# Substitutions in a minibinder against apolipoprotein N-acyltransferase

A phenylalanine juts from the middle of a largely hydrophobic, helical site on our target, apolipoprotein N-acyltransferase from Bacteroidota. Facing it is a 66-residue minibinder with three helices. All structures and binding effects here come from computer prediction, and none from a laboratory test.

Target sequence: MNAWWYFGLTLVLEFPIVYLFYKKQGKLMWAPFVLLNLFTWPLLHYLMLTTRFSLPLMEIGVAGVEMIGYKILLSSSWTKSFAVSFAANAFSYGVGVLINHFL

Starting binder: DFEEALRELLSNPKARDLFYAFYKLQEGIAEFMKKNYPDHDYAIFPFAKEFFDFVKEIADEVEEEQ

In silico complex, binder last:
């Protein structure tokens, strides 16, 4: 599978989780979701090529960046931004591991 | 609509400052990757740049209105 397929899959997997946490924000929540993923996906590729960090560690870093993004961009709490970022990224990471296992 | 959501989001000075930080970082990452890994598949970087440039234009407009 190419990078575009994985990116599209990540968005499809994470959006329902992010929506569940921020649905009361209405359409406002879509903008930070798209923005953060368009930032963190290139960031992940950069880290994969320039560091020796494990993929899980890099994904934790990505989730941390997204947590900060949700906190500030949606005027959220640290607890809620932590929960949504790490839940969404853990789910998409876990599905990706399962897919790679059966390939 | 999506642009109106962006204007509302960027009206918060902290959100706007965070976006500018992300914008500068994505530029630096894209330039680094292009210089040091020219043969790598980074097709997503040009599309991300277009999106970030679009949002930056909105952020600049919001900043001027304040």

Each round makes one substitution in the parent, the best binder so far, and compares the two.

## Round 1: L18W

Problem: Hypothetically, would L18W make this binder worse or better at binding the target?

Solution: Worse, by prediction. The binder's L18, in helix 2, rests against target I72 and L73. With tryptophan there, no reliable binding pose emerges, perhaps because the double ring is too bulky. L18 stays.

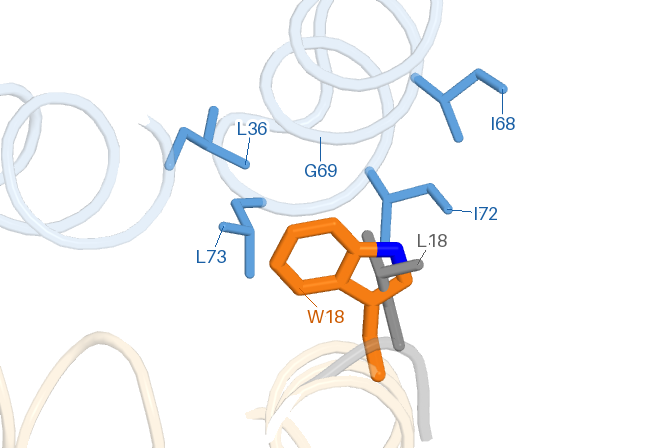
L18W near target I72 and L73, with the old side chain gray, the new one orange and target residues blue. Here and below, any dashes link polar atoms that lie close in one sampled model; the text goes by what most predictions agree on, which may be fewer bonds.

## Round 2: A48R

Problem: For predicted binding, is A48R one to keep or toss?

Solution: Either; binding is about the same, so A48 stays. At this binder position in helix 3, alanine and arginine both only graze target L38 and P42. Nearby contacts reshuffle, but the flexible arginine presumably finds room without adding anything useful.

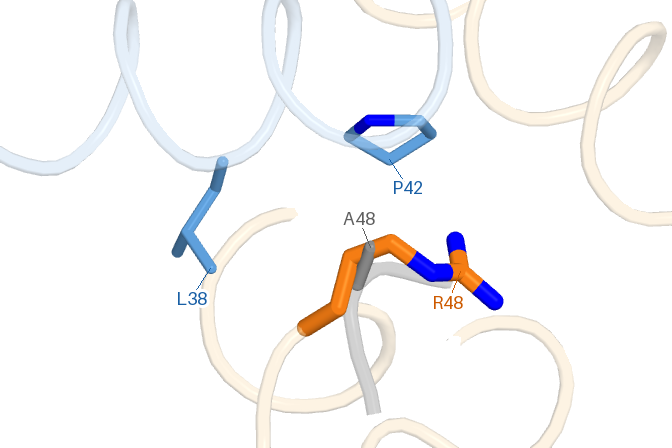
A48R beside target L38 and P42.

## Round 3: I44P

Problem: Would ordering I44P be expected to give me a better binder than I have now?

Solution: No, a far worse one. The binder's I44 lies against target W4, F7 and W41, and the proline variant has no dependable pose. Proline may lose that hydrophobic reach or distort the start of helix 3. I44 stays.

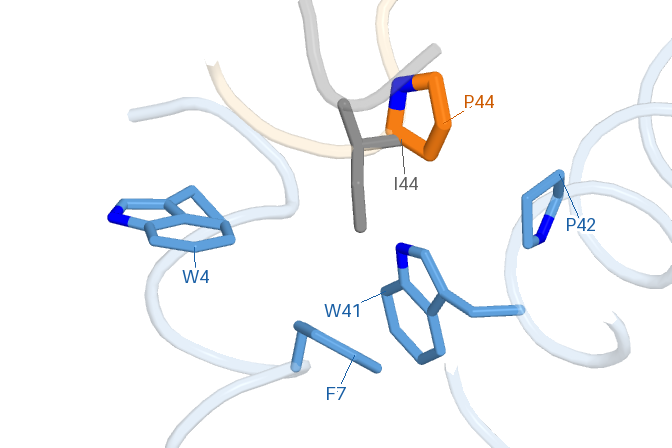
I44P with target W4, F7, W41 and P42.

## Round 4: L9F

Problem: Could L9F cost the binder some of its grip on the target?

Solution: Yes, the predicted grip loosens greatly. In helix 1, the binder's L9 nestles among target L28, P32 and L73. Phenylalanine leaves the pose uncertain, suggesting that this niche suits a branched chain better than a broad ring. L9 stays.

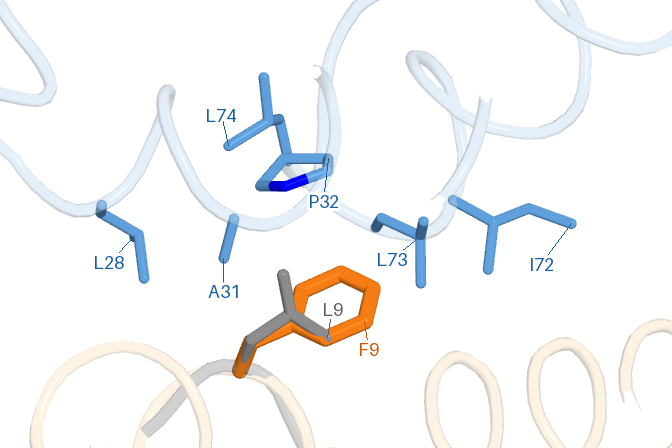
L9F, overlaid on the parent's pose, near target L28, P32 and L73.

## Round 5: I29M

Problem: Can you say whether I29M raises predicted binding?

Solution: It does, by a wide margin. The binder's I29, in helix 2, touches target L43 and Y46. Methionine keeps both and adds target F39, probably because its unbranched, flexible chain reaches farther. Binder F2 also picks up target V34. This variant becomes the parent.

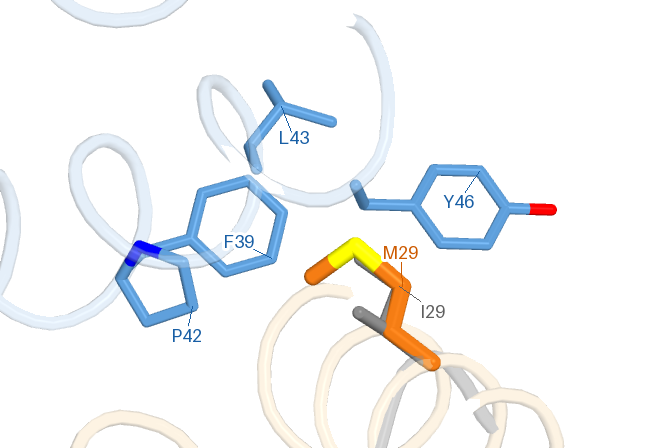
I29M among target F39, L43 and Y46.

## Round 6: N12W

Problem: Hypothetically, would N12W make binding worse or better?

Solution: Far worse, in the model. The binder's loop residue N12 only brushes target I72 and S75, whereas tryptophan presses against target I72 and L73. However, binder A5 and E8 lose target L28, and binder A15 loses target L73. The ring may pry its neighbors away. N12 stays.

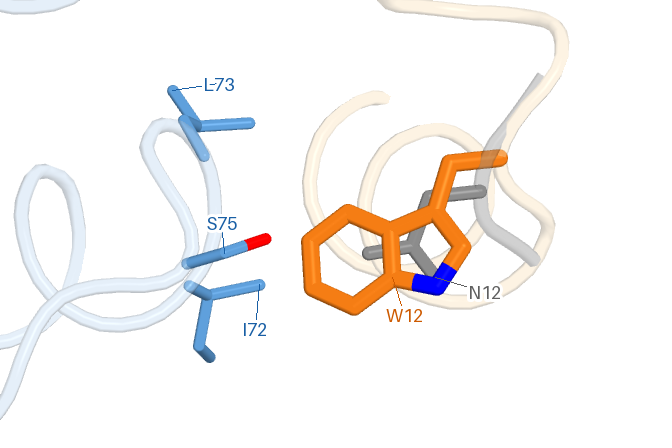
N12W beside target I72, L73 and S75.

## Round 7: L18F

Problem: Keep or toss L18F, as far as binding goes?

Solution: Toss; predicted binding worsens. Phenylalanine retains the leucine's contacts with target I72 and L73 and adds target G69, but binder A5 loses target L28. As with tryptophan, an aromatic ring seems to fit this spot less well.

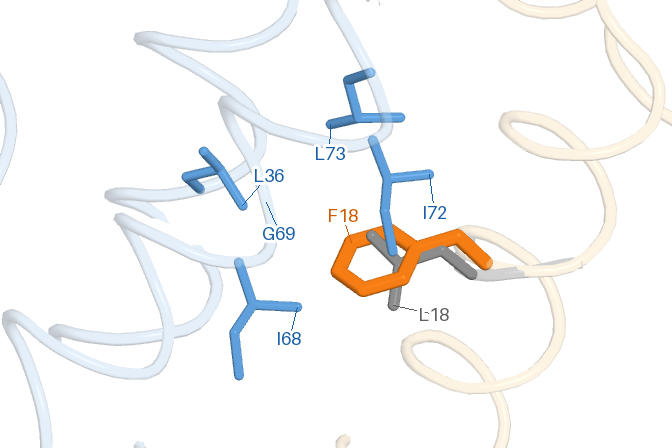
L18F near target G69, I72 and L73.

## Round 8: A5G

Problem: Would ordering A5G give me a better binder?

Solution: No, a worse one is predicted. The binder's A5, in helix 1, sits against target L28, which glycine hardly reaches. Binder E8 also loses that leucine and binder F2 loses target V34, although binder A48 gains target L38. Glycine probably removes useful surface and loosens the helix. A5 stays.

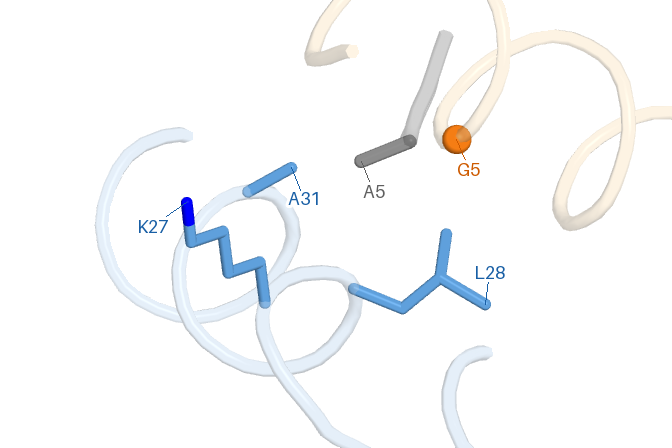
A5G with target K27, L28 and A31.

## Round 9: A5L

Problem: Could A5L cost the binder some grip?

Solution: No, the modelled grip tightens. Leucine trades alanine's contact with target L28 for one with target K27, while binder L6 loses target A31. Leucine favors helices and can lie along the hydrocarbon stem of a lysine, either of which may explain the gain. The parent now carries I29M and A5L.

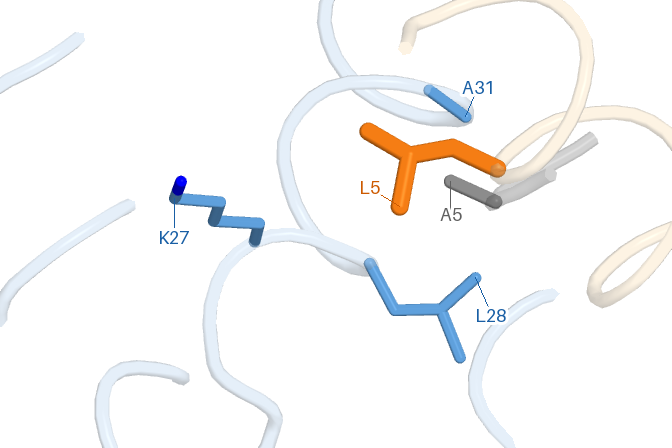
A5L next to target K27, L28 and A31.

## Round 10: F22E

Problem: Can you say whether F22E raises binding?

Solution: It doesn't; it lowers predicted binding. The binder's F22, in helix 2, spans target L36, F39 and V65, and glutamate keeps only F39. A smaller, charged side chain is likely a poor match for this oily patch. F22 stays.

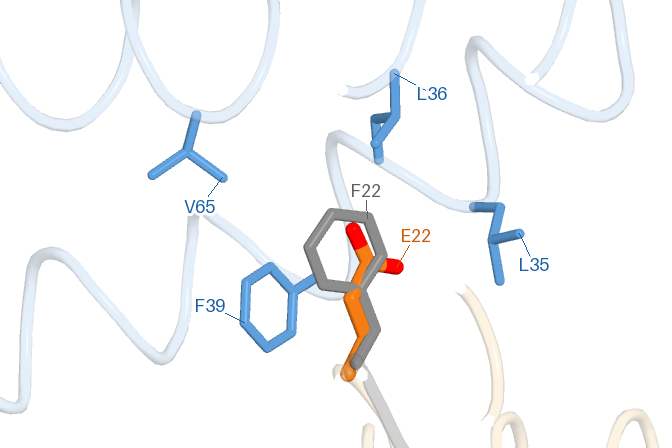
F22E facing target L36, F39 and V65.

## Round 11: F2I

Problem: Hypothetically, would F2I leave the binder worse or better at binding?

Solution: Far worse, the prediction says. At the start of helix 1, the binder's F2 covers target A31 and V34, while isoleucine makes no lasting contact. Being hydrophobic seems insufficient without the ring's reach. F2 stays.

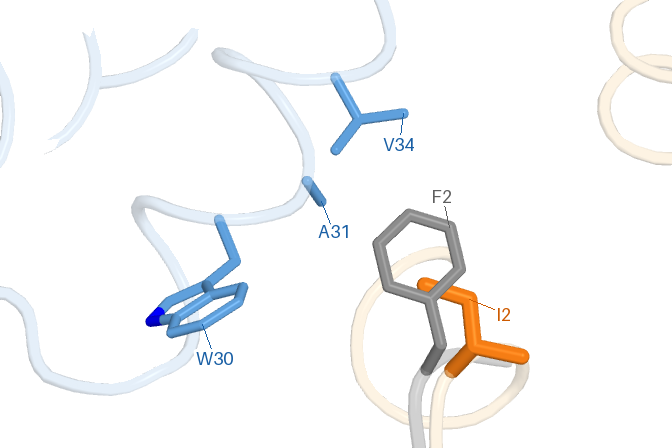
F2I near target W30, A31 and V34.

## Round 12: A48W

Problem: Is A48W a keep or a toss for binding?

Solution: Toss; computed binding worsens sharply. Where alanine only skims the target, tryptophan lies against target L38, W41 and P42 and hydrogen-bonds to the L38 backbone. Yet binder I44 loses target W41 and P42, and binder A15 loses target L73. Unlike pliable arginine, the rigid ring may displace established packing.

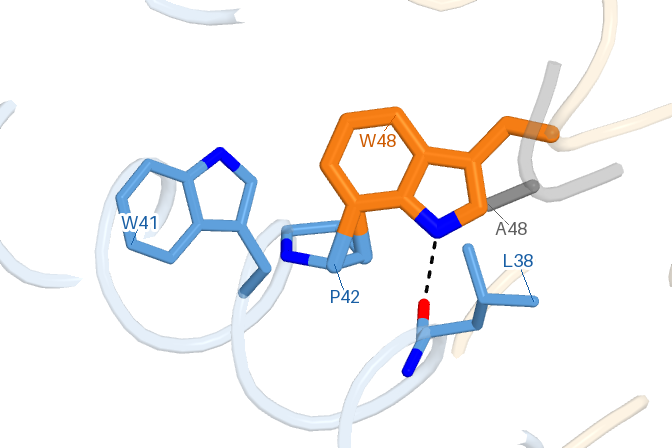
A48W against target L38, W41 and P42.

## Round 13: Y37R

Problem: Would ordering Y37R give me a better binder than the parent?

Solution: No, a roughly equivalent one is predicted. The binder's loop residue Y37 hydrogen-bonds to the backbone of target L49, and so does arginine. Preserving that bond may be why the ring is dispensable. Y37 stays.

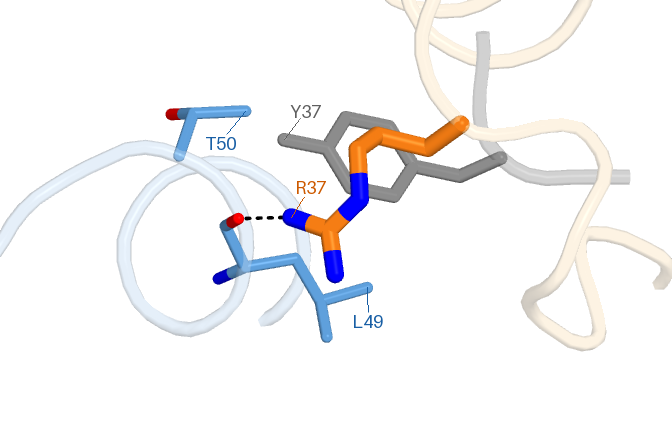
Y37R beside target L49 and T50.

## Round 14: H40M

Problem: Could H40M weaken the binder's grip?

Solution: No, the predicted grip stays much as before. The binder's loop residue H40 only grazes target L49, and methionine finds no stable contact, so there is apparently little to lose. H40 stays.

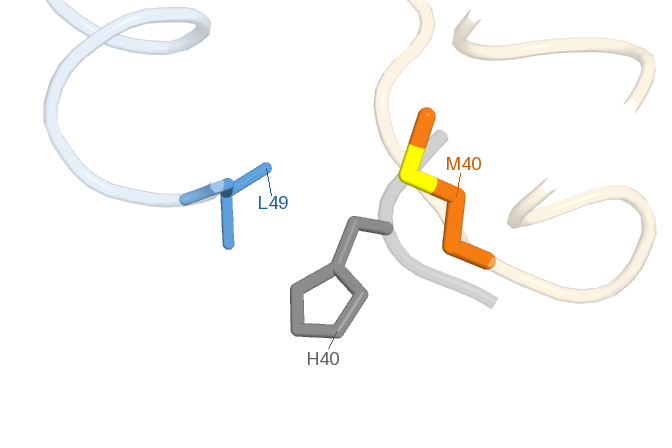
H40M near target L49.

## Round 15: F45V

Problem: Can you say whether F45V raises binding?

Solution: It doesn't; predicted binding is about flat. The binder's F45, in helix 3, meets target P42, H45 and Y46, and valine keeps only P42. Binder I44 swaps target P42 for F7, while binder M33 gains target H45 and binder A48 gains target L38, which may compensate. F45 stays.

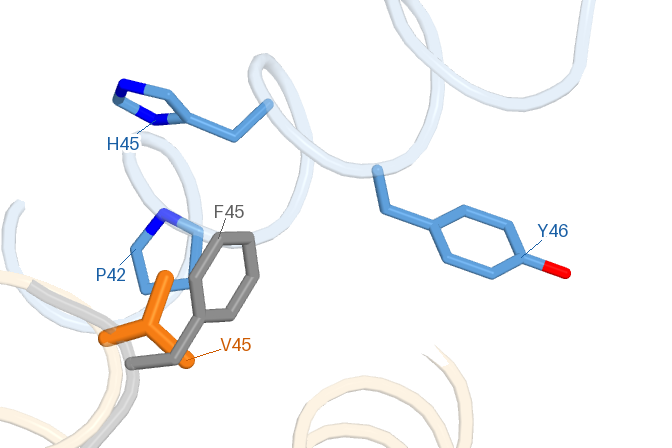
F45V with target P42, H45 and Y46.

## Round 16: F47Y

Problem: Hypothetically, would binding be worse or better with F47Y?

Solution: Worse, as modelled. The binder's F47, in helix 3, bridges target W4 and L38, but tyrosine holds only W4. Its polar hydroxyl may shift the ring away from the leucine. F47 stays.

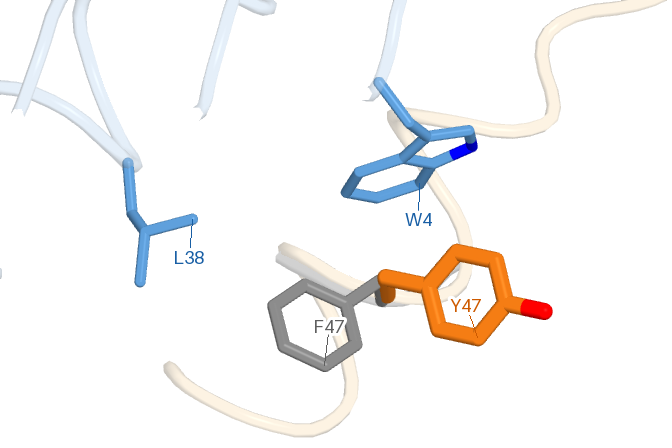
F47Y beside target W4 and L38.

## Round 17: L18K

Problem: Binding-wise, do we keep or toss L18K?

Solution: Toss; predicted binding falls steeply. Lysine keeps target I72 but loses L73. Binder F22 also loses target V65, though binder F2 gains target W30. Together with the aromatic variants, this suggests that the position needs both leucine's modest size and its nonpolar character.

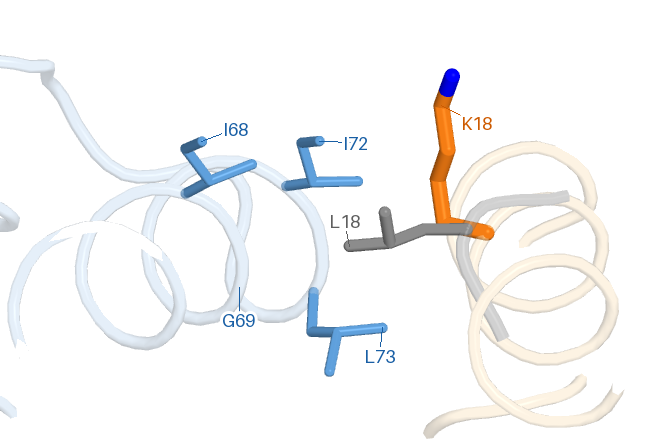
L18K near target I72 and L73.

## Round 18: F32Y

Problem: Would ordering F32Y give me a better binder?

Solution: No, an about equal one is expected. At this binder position in helix 2, both rings lie against target Y46 and T50. The hydroxyl seems to be accommodated without benefit, so F32 stays.

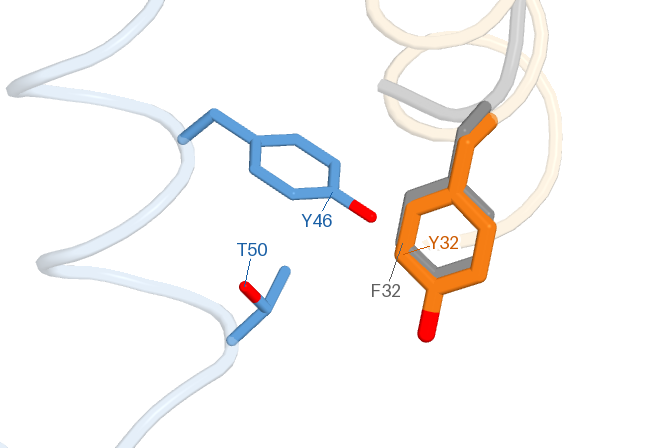
F32Y against target Y46 and T50.

## What this target wants

The best design combines I29M and A5L. It has a confidently modelled interface and is predicted to bind far better than the starting binder.

Final binder: DFEELLRELLSNPKARDLFYAFYKLQEGMAEFMKKNYPDHDYAIFPFAKEFFDFVKEIADEVEEEQ

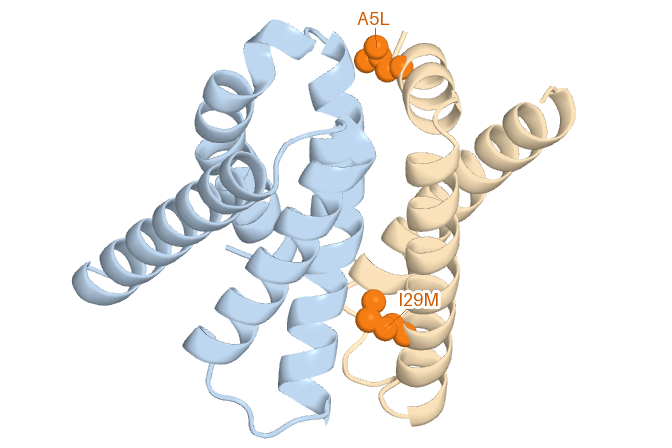
The final complex, with the target pale blue, the binder pale orange and the substituted side chains as orange spheres.

The predictions favor hydrophobic side chains sized to each patch. In binder helix 1, that means phenylalanine at 2 over target A31 and V34, leucine at 5 along target K27, and leucine at 9 among target L28, P32 and L73. In helix 2, they favor leucine at 18 against target I72 and L73, with phenylalanine at 22 and flexible methionine at 29 both reaching target F39. In helix 3, they favor isoleucine at 44 and phenylalanine at 47 around target W4. Binder F19, F51 and F52 also cover target L35, but their importance is untested.

Binder positions 32, 37, 40 and 45 tolerate the substitutions tried, and 48 accepts arginine. The predictions argue against rings at 9 and 18, tryptophan at 12 and 48, lysine at 18, glutamate at 22 and a hydroxyl on the ring at 47. They also disfavor isoleucine at 2, glycine at 5 and proline at 44. Above all, avoid bulk that makes new contacts at the expense of its neighbors' packing.